# Side-chain substitutions in a minibinder for a GPW/gp25 family protein

A protein loop that mixes greasy side chains with exposed backbone poses an awkward chemical problem. A binder has to cover the nonpolar parts without stranding the polar groups between them, while also accommodating the charges nearby. The site studied here, on a GPW/gp25 family protein from Geobacteraceae, was such a loop, flanked by helical residues.

Target sequence: MTIRTDSITSAEWSPKVGSPGEVVEDLADIDQCIGIILTTRPGSDPHRPLFGCDAWRYLDAPASVAIPNIVREVVDAVEMWEPRIDLVRVVPAVSGGQVTISIEWKLKVDEKAASTSEVKLVRPA

Starting binder, 87 residues: DELVRVVREEDPGLSERFARRIAREVRRAAEDPDLLVALNEELEEIMPFGGNGRRAFARMLAILRGISPEEAEREIERRVAEARARQ

All structures and outcomes described here came from computational prediction, and none was measured.

The binder met the target with its second and third helices. Both lay against the target loop running from Pro42 to Asp54, and helix 2 also reached the target's helical residues Arg72, Glu73, Met80 and Trp81. Each trial made one substitution in the binder and was compared with the parent, meaning the best design up to that point.

## Helix 2 along the target loop

Trial 1, Arg28→Asn, was predicted to destabilize the complex. In the parent, this helix 2 arginine only grazed the target's Gly43, and the shorter asparagine made no lasting contact. The binder's Glu45 gained a salt bridge to the target's Arg48, but binder residues Arg21 and Leu35 lost their packing on target Leu50 and Pro49, respectively, and binder Arg17 lost a hydrogen bond to target Asn69. The cost may have come from this wider loosening.

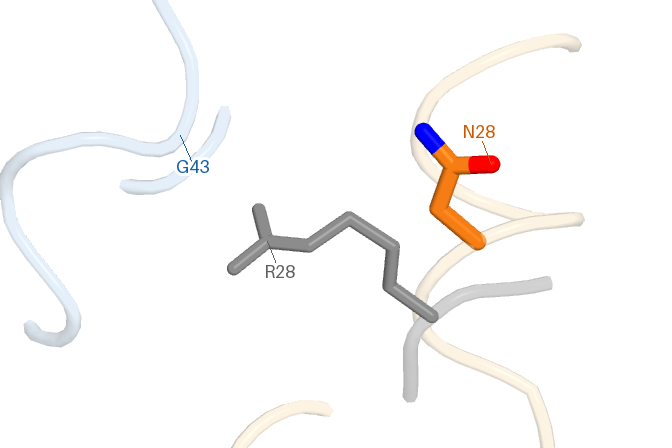
Arg28→Asn beside the target's Gly43, with the old side chain in gray, the new one in orange and target residues in blue. These views use one predicted model apiece and draw its polar contacts as dashes; a bond that most other predictions lack is treated as absent in the text.

In trial 2, Arg21→Tyr was predicted to destabilize the complex severely. Arg21, also on helix 2, had packed against the target's Pro42 and Leu50, hydrogen-bonded to the backbone of Leu50 and Gly52, and formed a salt bridge with Asp54. The tyrosine variant could not be placed reliably on the target. A rigid, neutral ring probably could not replace a flexible chain tipped with a positive charge and several hydrogen-bond donors.

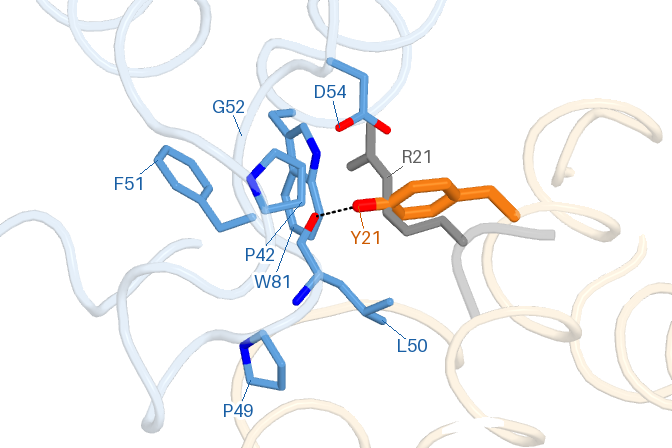
Arg21→Tyr among target residues including Pro42, Leu50, Gly52 and Asp54.

A less stable complex was predicted for Glu25→Ser in trial 3. Although charged, the glutamate had served as a packing residue, lying against the target's Leu50 one helical turn beyond Arg21. Serine merely brushed Pro49 and Leu50. Binder Ile46 also came off that leucine, and binder Arg17 lost its hydrogen bond to target Asn69. Serine was probably too short to cover the loop here.

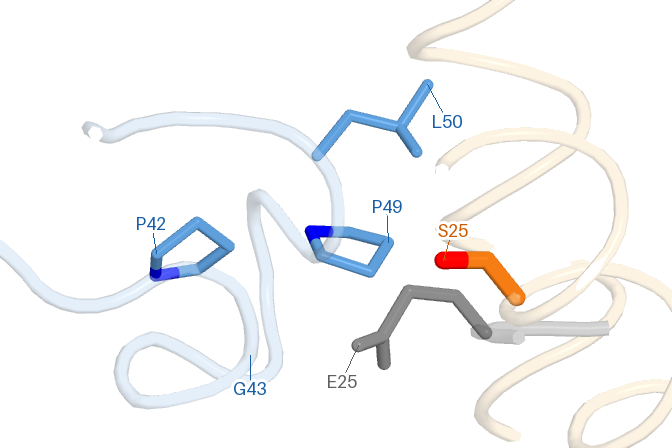
Glu25→Ser near the target's Pro42, Gly43, Pro49 and Leu50.

## Around the target's Pro49 and Leu50

Leu35→Val, in trial 4, left the predicted stability of the complex about the same. The leucine, on helix 3, had rested on the target's Pro49, whereas valine, one carbon smaller, had no persistent contact. The leucine's hold on the proline therefore seemed to contribute little.

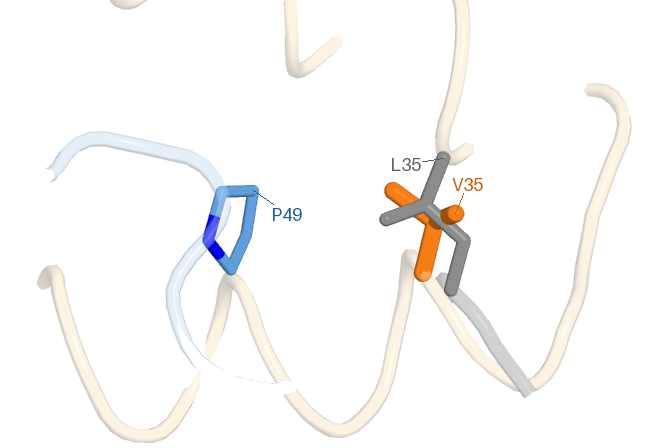
Leu35→Val next to the target's Pro49.

Trial 5 introduced Leu43→Glu, which was predicted to destabilize the complex greatly. The binder's Leu43 had packed from helix 3 onto the target's Leu50, and with glutamate there the binding arrangement became uncertain. Placing a carboxylate in nonpolar surroundings costs it its water and offers no compensating partner, which may explain the result.

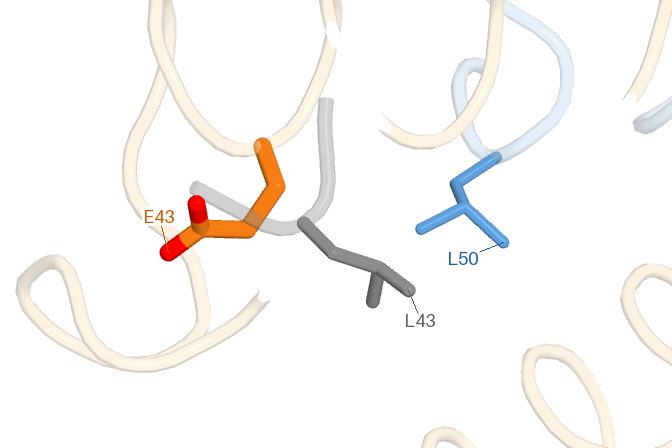
Leu43→Glu by the target's Leu50, with the variant laid onto the parent's pose.

For Glu25→Arg, trial 6, the prediction was a large destabilization. The parent's glutamate had lain against the target's Leu50, but no dependable pose emerged for the arginine variant. Taken with the serine result, this suggested that length alone was insufficient. Arginine may have been too bulky, or its charge may have been unwelcome among the binder's neighboring Arg21, Arg24 and Arg28.

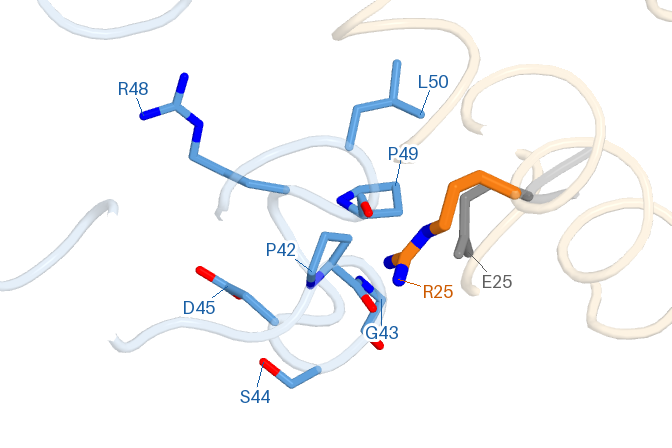
Glu25→Arg overlaid on the parent's pose, near target residues including Pro42, Arg48, Pro49 and Leu50.

Trial 7, Leu35→Ile, was predicted to stabilize the complex. Isoleucine packed on the target's Pro49, as leucine had. Elsewhere, binder Arg28 gained a hydrogen bond to the backbone of target Gly43, while binder Arg17 gave up its bond to Asn69. Isoleucine shares valine's branching near the backbone but keeps leucine's size, a combination that may have seated the binder better against the loop. This variant became the parent.

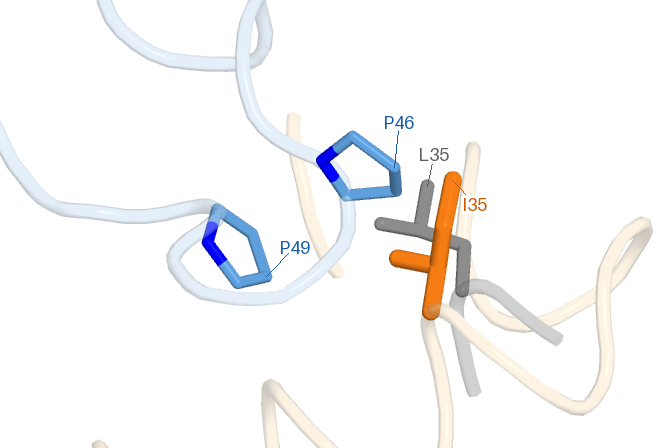
Leu35→Ile with the target's Pro46 and Pro49.

## The charged residues facing helix 2

In trial 8, Arg24→Glu was predicted to make the complex less stable. In the starting design, this helix 2 arginine had formed a salt bridge with the target's Asp54 while sitting close to the like charge of Arg57. Glutamate made no steady contact with either, and the binder's Arg21 lost its hydrogen bonds to the backbone of target Leu50 and Gly52. Any relief of repulsion was apparently outweighed by the disturbance to Arg21.

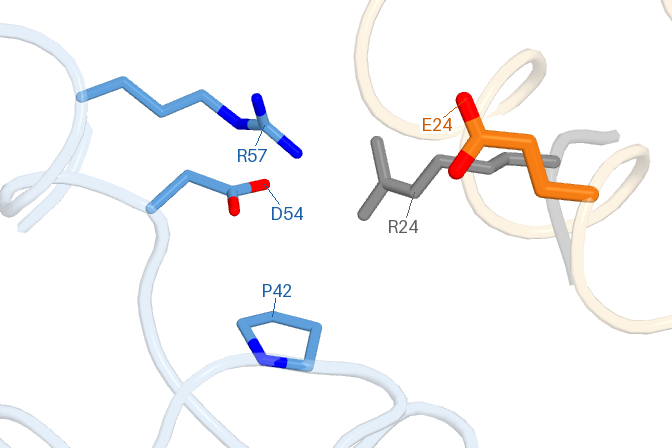
Arg24→Glu near the target's Pro42, Asp54 and Arg57.

Arg17→Ala, trial 9, was predicted neither to stabilize nor to destabilize the complex appreciably. Near the start of helix 2, the arginine had formed salt bridges with the target's Glu73 and Asp76, and had packed against the similarly charged Arg72. Alanine scarcely reached Arg72 and Glu73. Exposed salt bridges often contribute little because water competes for the charges, and removing the repulsion may have offset their loss. The parent kept Arg17.

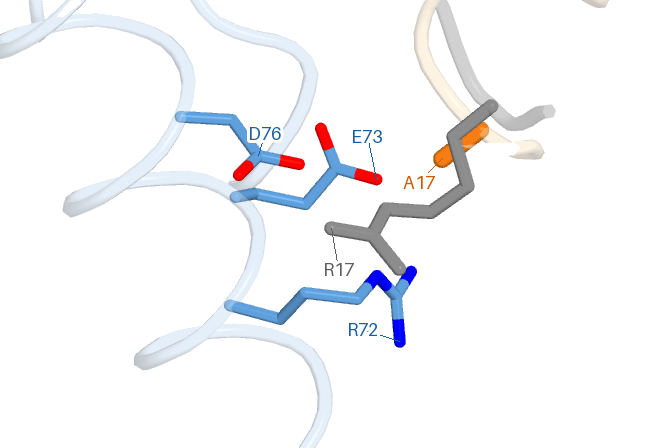
Arg17→Ala opposite the target's Arg72, Glu73 and Asp76.

## Helix 3 beside the loop and the target's Trp81

Trial 10 made Glu42→Met, and the substitution was predicted to stabilize the complex. In the parent, the binder's Glu42 had packed on the target's Arg48, Pro49 and Leu50 and hydrogen-bonded to the Leu50 backbone. Its salt bridge to Arg48, seen in the starting design, was already absent. Methionine gave up the hydrogen bond but kept the packing and extended it to Phe51 and Trp81, although binder Ile46 lost contact with target Met80.

A flexible, nonpolar chain probably suited this largely hydrophobic spot better than a carboxylate did. The design carrying Leu35→Ile + Glu42→Met became the parent.

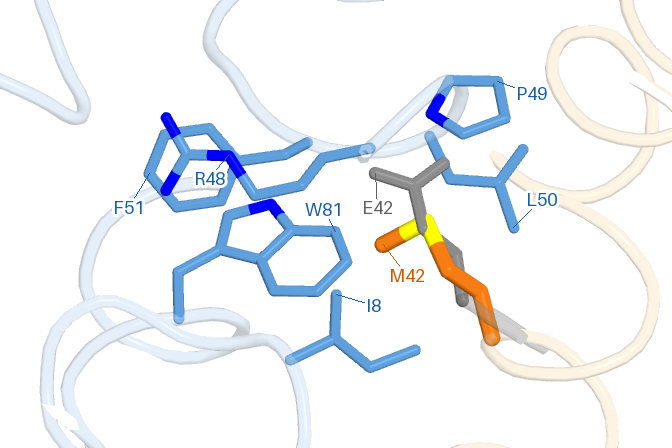
Glu42→Met among target residues including Arg48, Pro49, Leu50, Phe51 and Trp81.

## The arginines of helix 2

Arg21→Tyr was tested on this parent in trial 11 and was predicted to destabilize the complex sharply. The arginine had retained its packing on target Pro42 and Leu50, its backbone hydrogen bonds to Leu50 and Gly52, and its salt bridge to Asp54. As before, tyrosine left the binder without a well-defined placement. The improved packing on helix 3 evidently could not compensate.

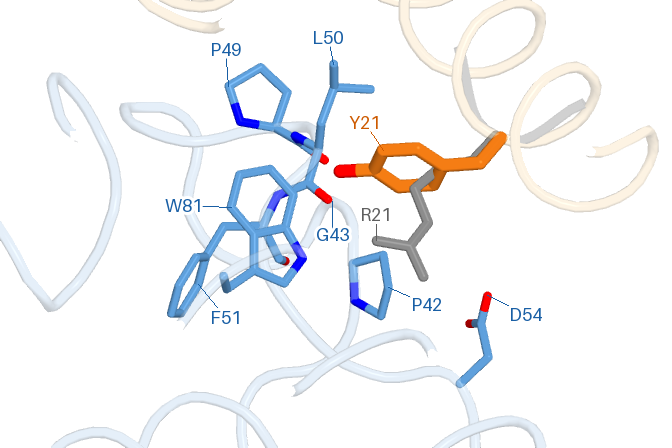
Arg21→Tyr superimposed on the parent's pose, with target residues including Pro42, Leu50 and Asp54.

Trial 12 applied Arg28→Asn to the same parent, and a much less stable complex was predicted. Arg28 now donated a hydrogen bond to the backbone of the target's Gly43. Asparagine had no stable contact, and binder Glu25 lost its packing on target Pro49. The penalty was larger than in trial 1, plausibly because the arginine now had a specific interaction to lose.

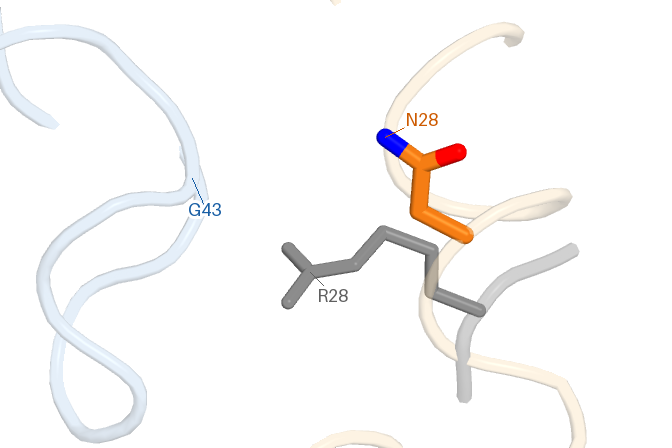
Arg28→Asn and the target's Gly43.

Arg24→Lys, in trial 13, was predicted to destabilize the complex strongly. Like the parent's arginine, lysine sat near the positive charge of the target's Arg57. However, the pose shifted, and the binder's Arg21 lost its hydrogen bonds to the Leu50 and Gly52 backbone and ended up near Arg57 too. Glutamate at position 24 had broken the same bonds. Arg24 may therefore have helped hold Arg21 in place, in a way that positive charge alone could not reproduce.

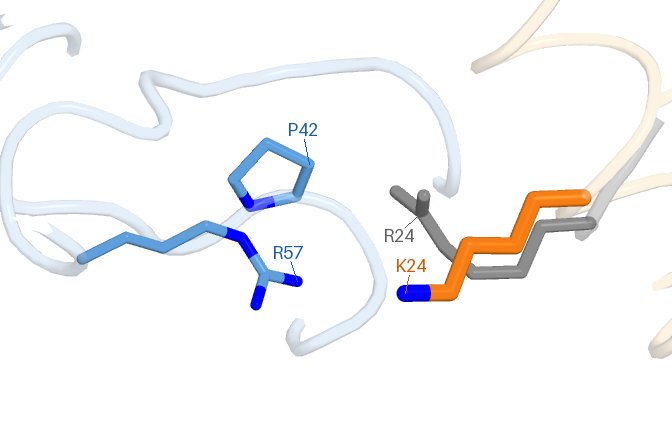
Arg24→Lys near the target's Pro42 and Arg57.

## The margins of the interface and the target's helical surface

In trial 14, Glu45→Leu was predicted to bring a large loss of stability to the complex. This helix 3 glutamate had only skimmed Thr5, near the target's N-terminus, yet the leucine variant had no reliable pose. So slight a contact did not explain so large an effect.

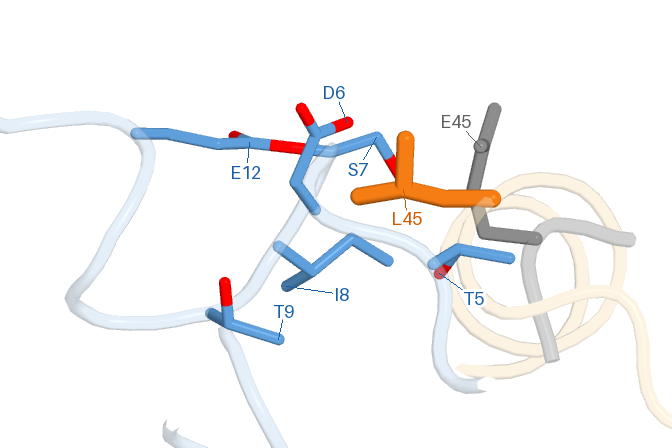
Glu45→Leu placed on the parent's pose, beside target residues including Thr5, Ser7, Ile8 and Glu12.

Trial 15, Arg17→Phe, was predicted to destabilize the complex heavily. Phenylalanine kept the arginine's packing on target Arg72 but lost the salt bridges to Glu73 and Asp76. Alanine had shed those bridges without penalty, albeit in an earlier parent, so their loss was unlikely to be the whole cause. A bulky nonpolar ring may have fitted poorly against this charged patch.

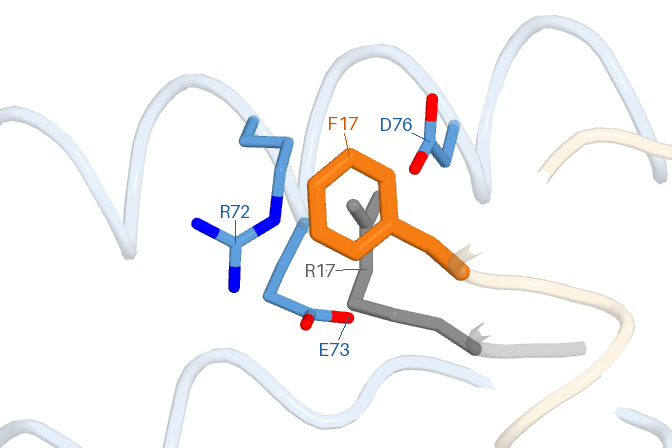
Arg17→Phe facing the target's Arg72, Glu73 and Asp76.

A major destabilization was predicted for Ala38→Leu in trial 16. The alanine had packed from helix 3 against the target's His47 and Pro49, and with leucine the binder's position could not be established. Where a methyl group already reaches the target, there is often little spare room, so leucine probably crowded the loop.

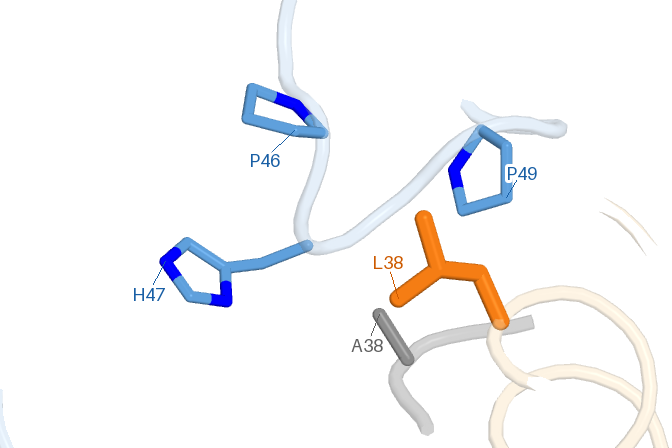
Ala38→Leu laid onto the parent's pose, next to the target's Pro46, His47 and Pro49.

With Arg17→Lys, trial 17, the predicted stability of the complex was essentially unchanged. Lysine preserved the salt bridges to target Glu73 and Asp76 and remained near the like charge of Arg72, though it no longer packed on it. The position thus seemed to accept either a small side chain or a flexible cation. The parent was retained.

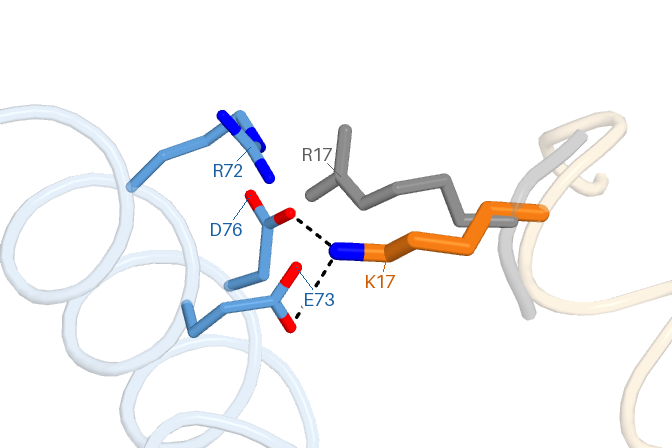
Arg17→Lys with the target's Arg72, Glu73 and Asp76.

Phe18→Gln, in trial 18, was predicted to destabilize the complex severely. From helix 2, the phenylalanine ring had packed on the target's Leu50, Met80 and Trp81, linking the loop to the helical surface. The glutamine variant yielded no trustworthy pose. A polar amide was presumably a poor replacement for a broad aromatic face in this hydrophobic cluster.

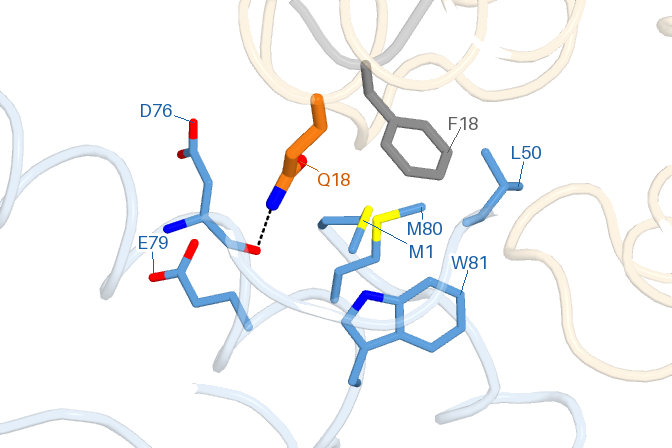
Phe18→Gln among target residues including Leu50, Met80 and Trp81.

Trial 19, Glu41→Ala, was predicted to destabilize the complex. Neither side chain at this helix 3 position made a sustained contact with the target, so the contacts offered no explanation. The parent stayed as it was.

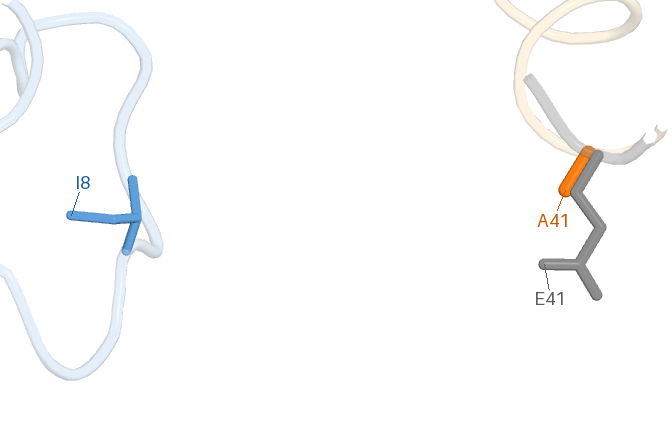
Glu41→Ala near the target's Ile8.

## The resulting design and the needs of the site

The best design carried Leu35→Ile + Glu42→Met. It was predicted to form a far more stable complex than the starting binder, and its interface was modelled with confidence.

Final binder sequence: DELVRVVREEDPGLSERFARRIAREVRRAAEDPDILVALNEMLEEIMPFGGNGRRAFARMLAILRGISPEEAEREIERRVAEARARQ

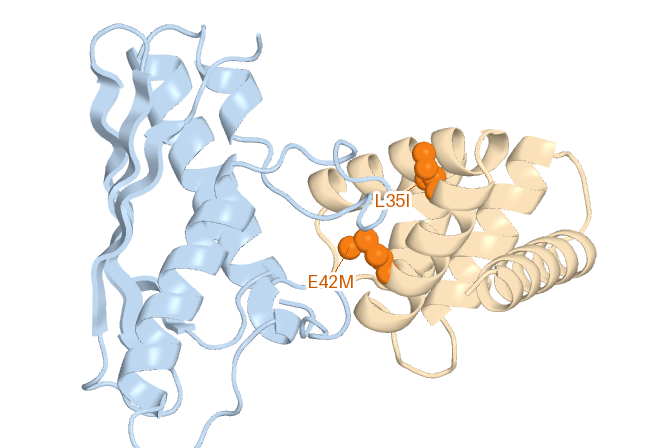
The whole final complex, with the target in pale blue, the binder in pale orange and the side chains that differ from the start as orange spheres.

The predictions favored close, mostly nonpolar packing around the target's Pro49, Leu50 and Trp81. On the binder, that meant an aromatic Phe18, a flexible hydrophobic Met42, isoleucine at position 35, leucine at 43 and a small alanine at 38. Binder residues Ile22, Leu39 and Ile46 completed this surface but were not varied.

Along the loop's polar edge, the predictions favored arginine at binder position 21 for the target's backbone and Asp54, at 28 for the Gly43 backbone, and at 24, apparently to support Arg21. Glutamate was preferred at binder position 25, where it packed on the loop, and at 41 and 45, for reasons the contacts left unclear. Position 17 tolerated arginine, lysine or alanine.

The changes to avoid, by these predictions, were a polar side chain at binder position 18, an acid at 43, added bulk at 38, an aromatic ring at 17 or 21, and serine or arginine at 25. Replacing Arg24 or Arg28 was also disfavored, even when lysine preserved the charge at 24.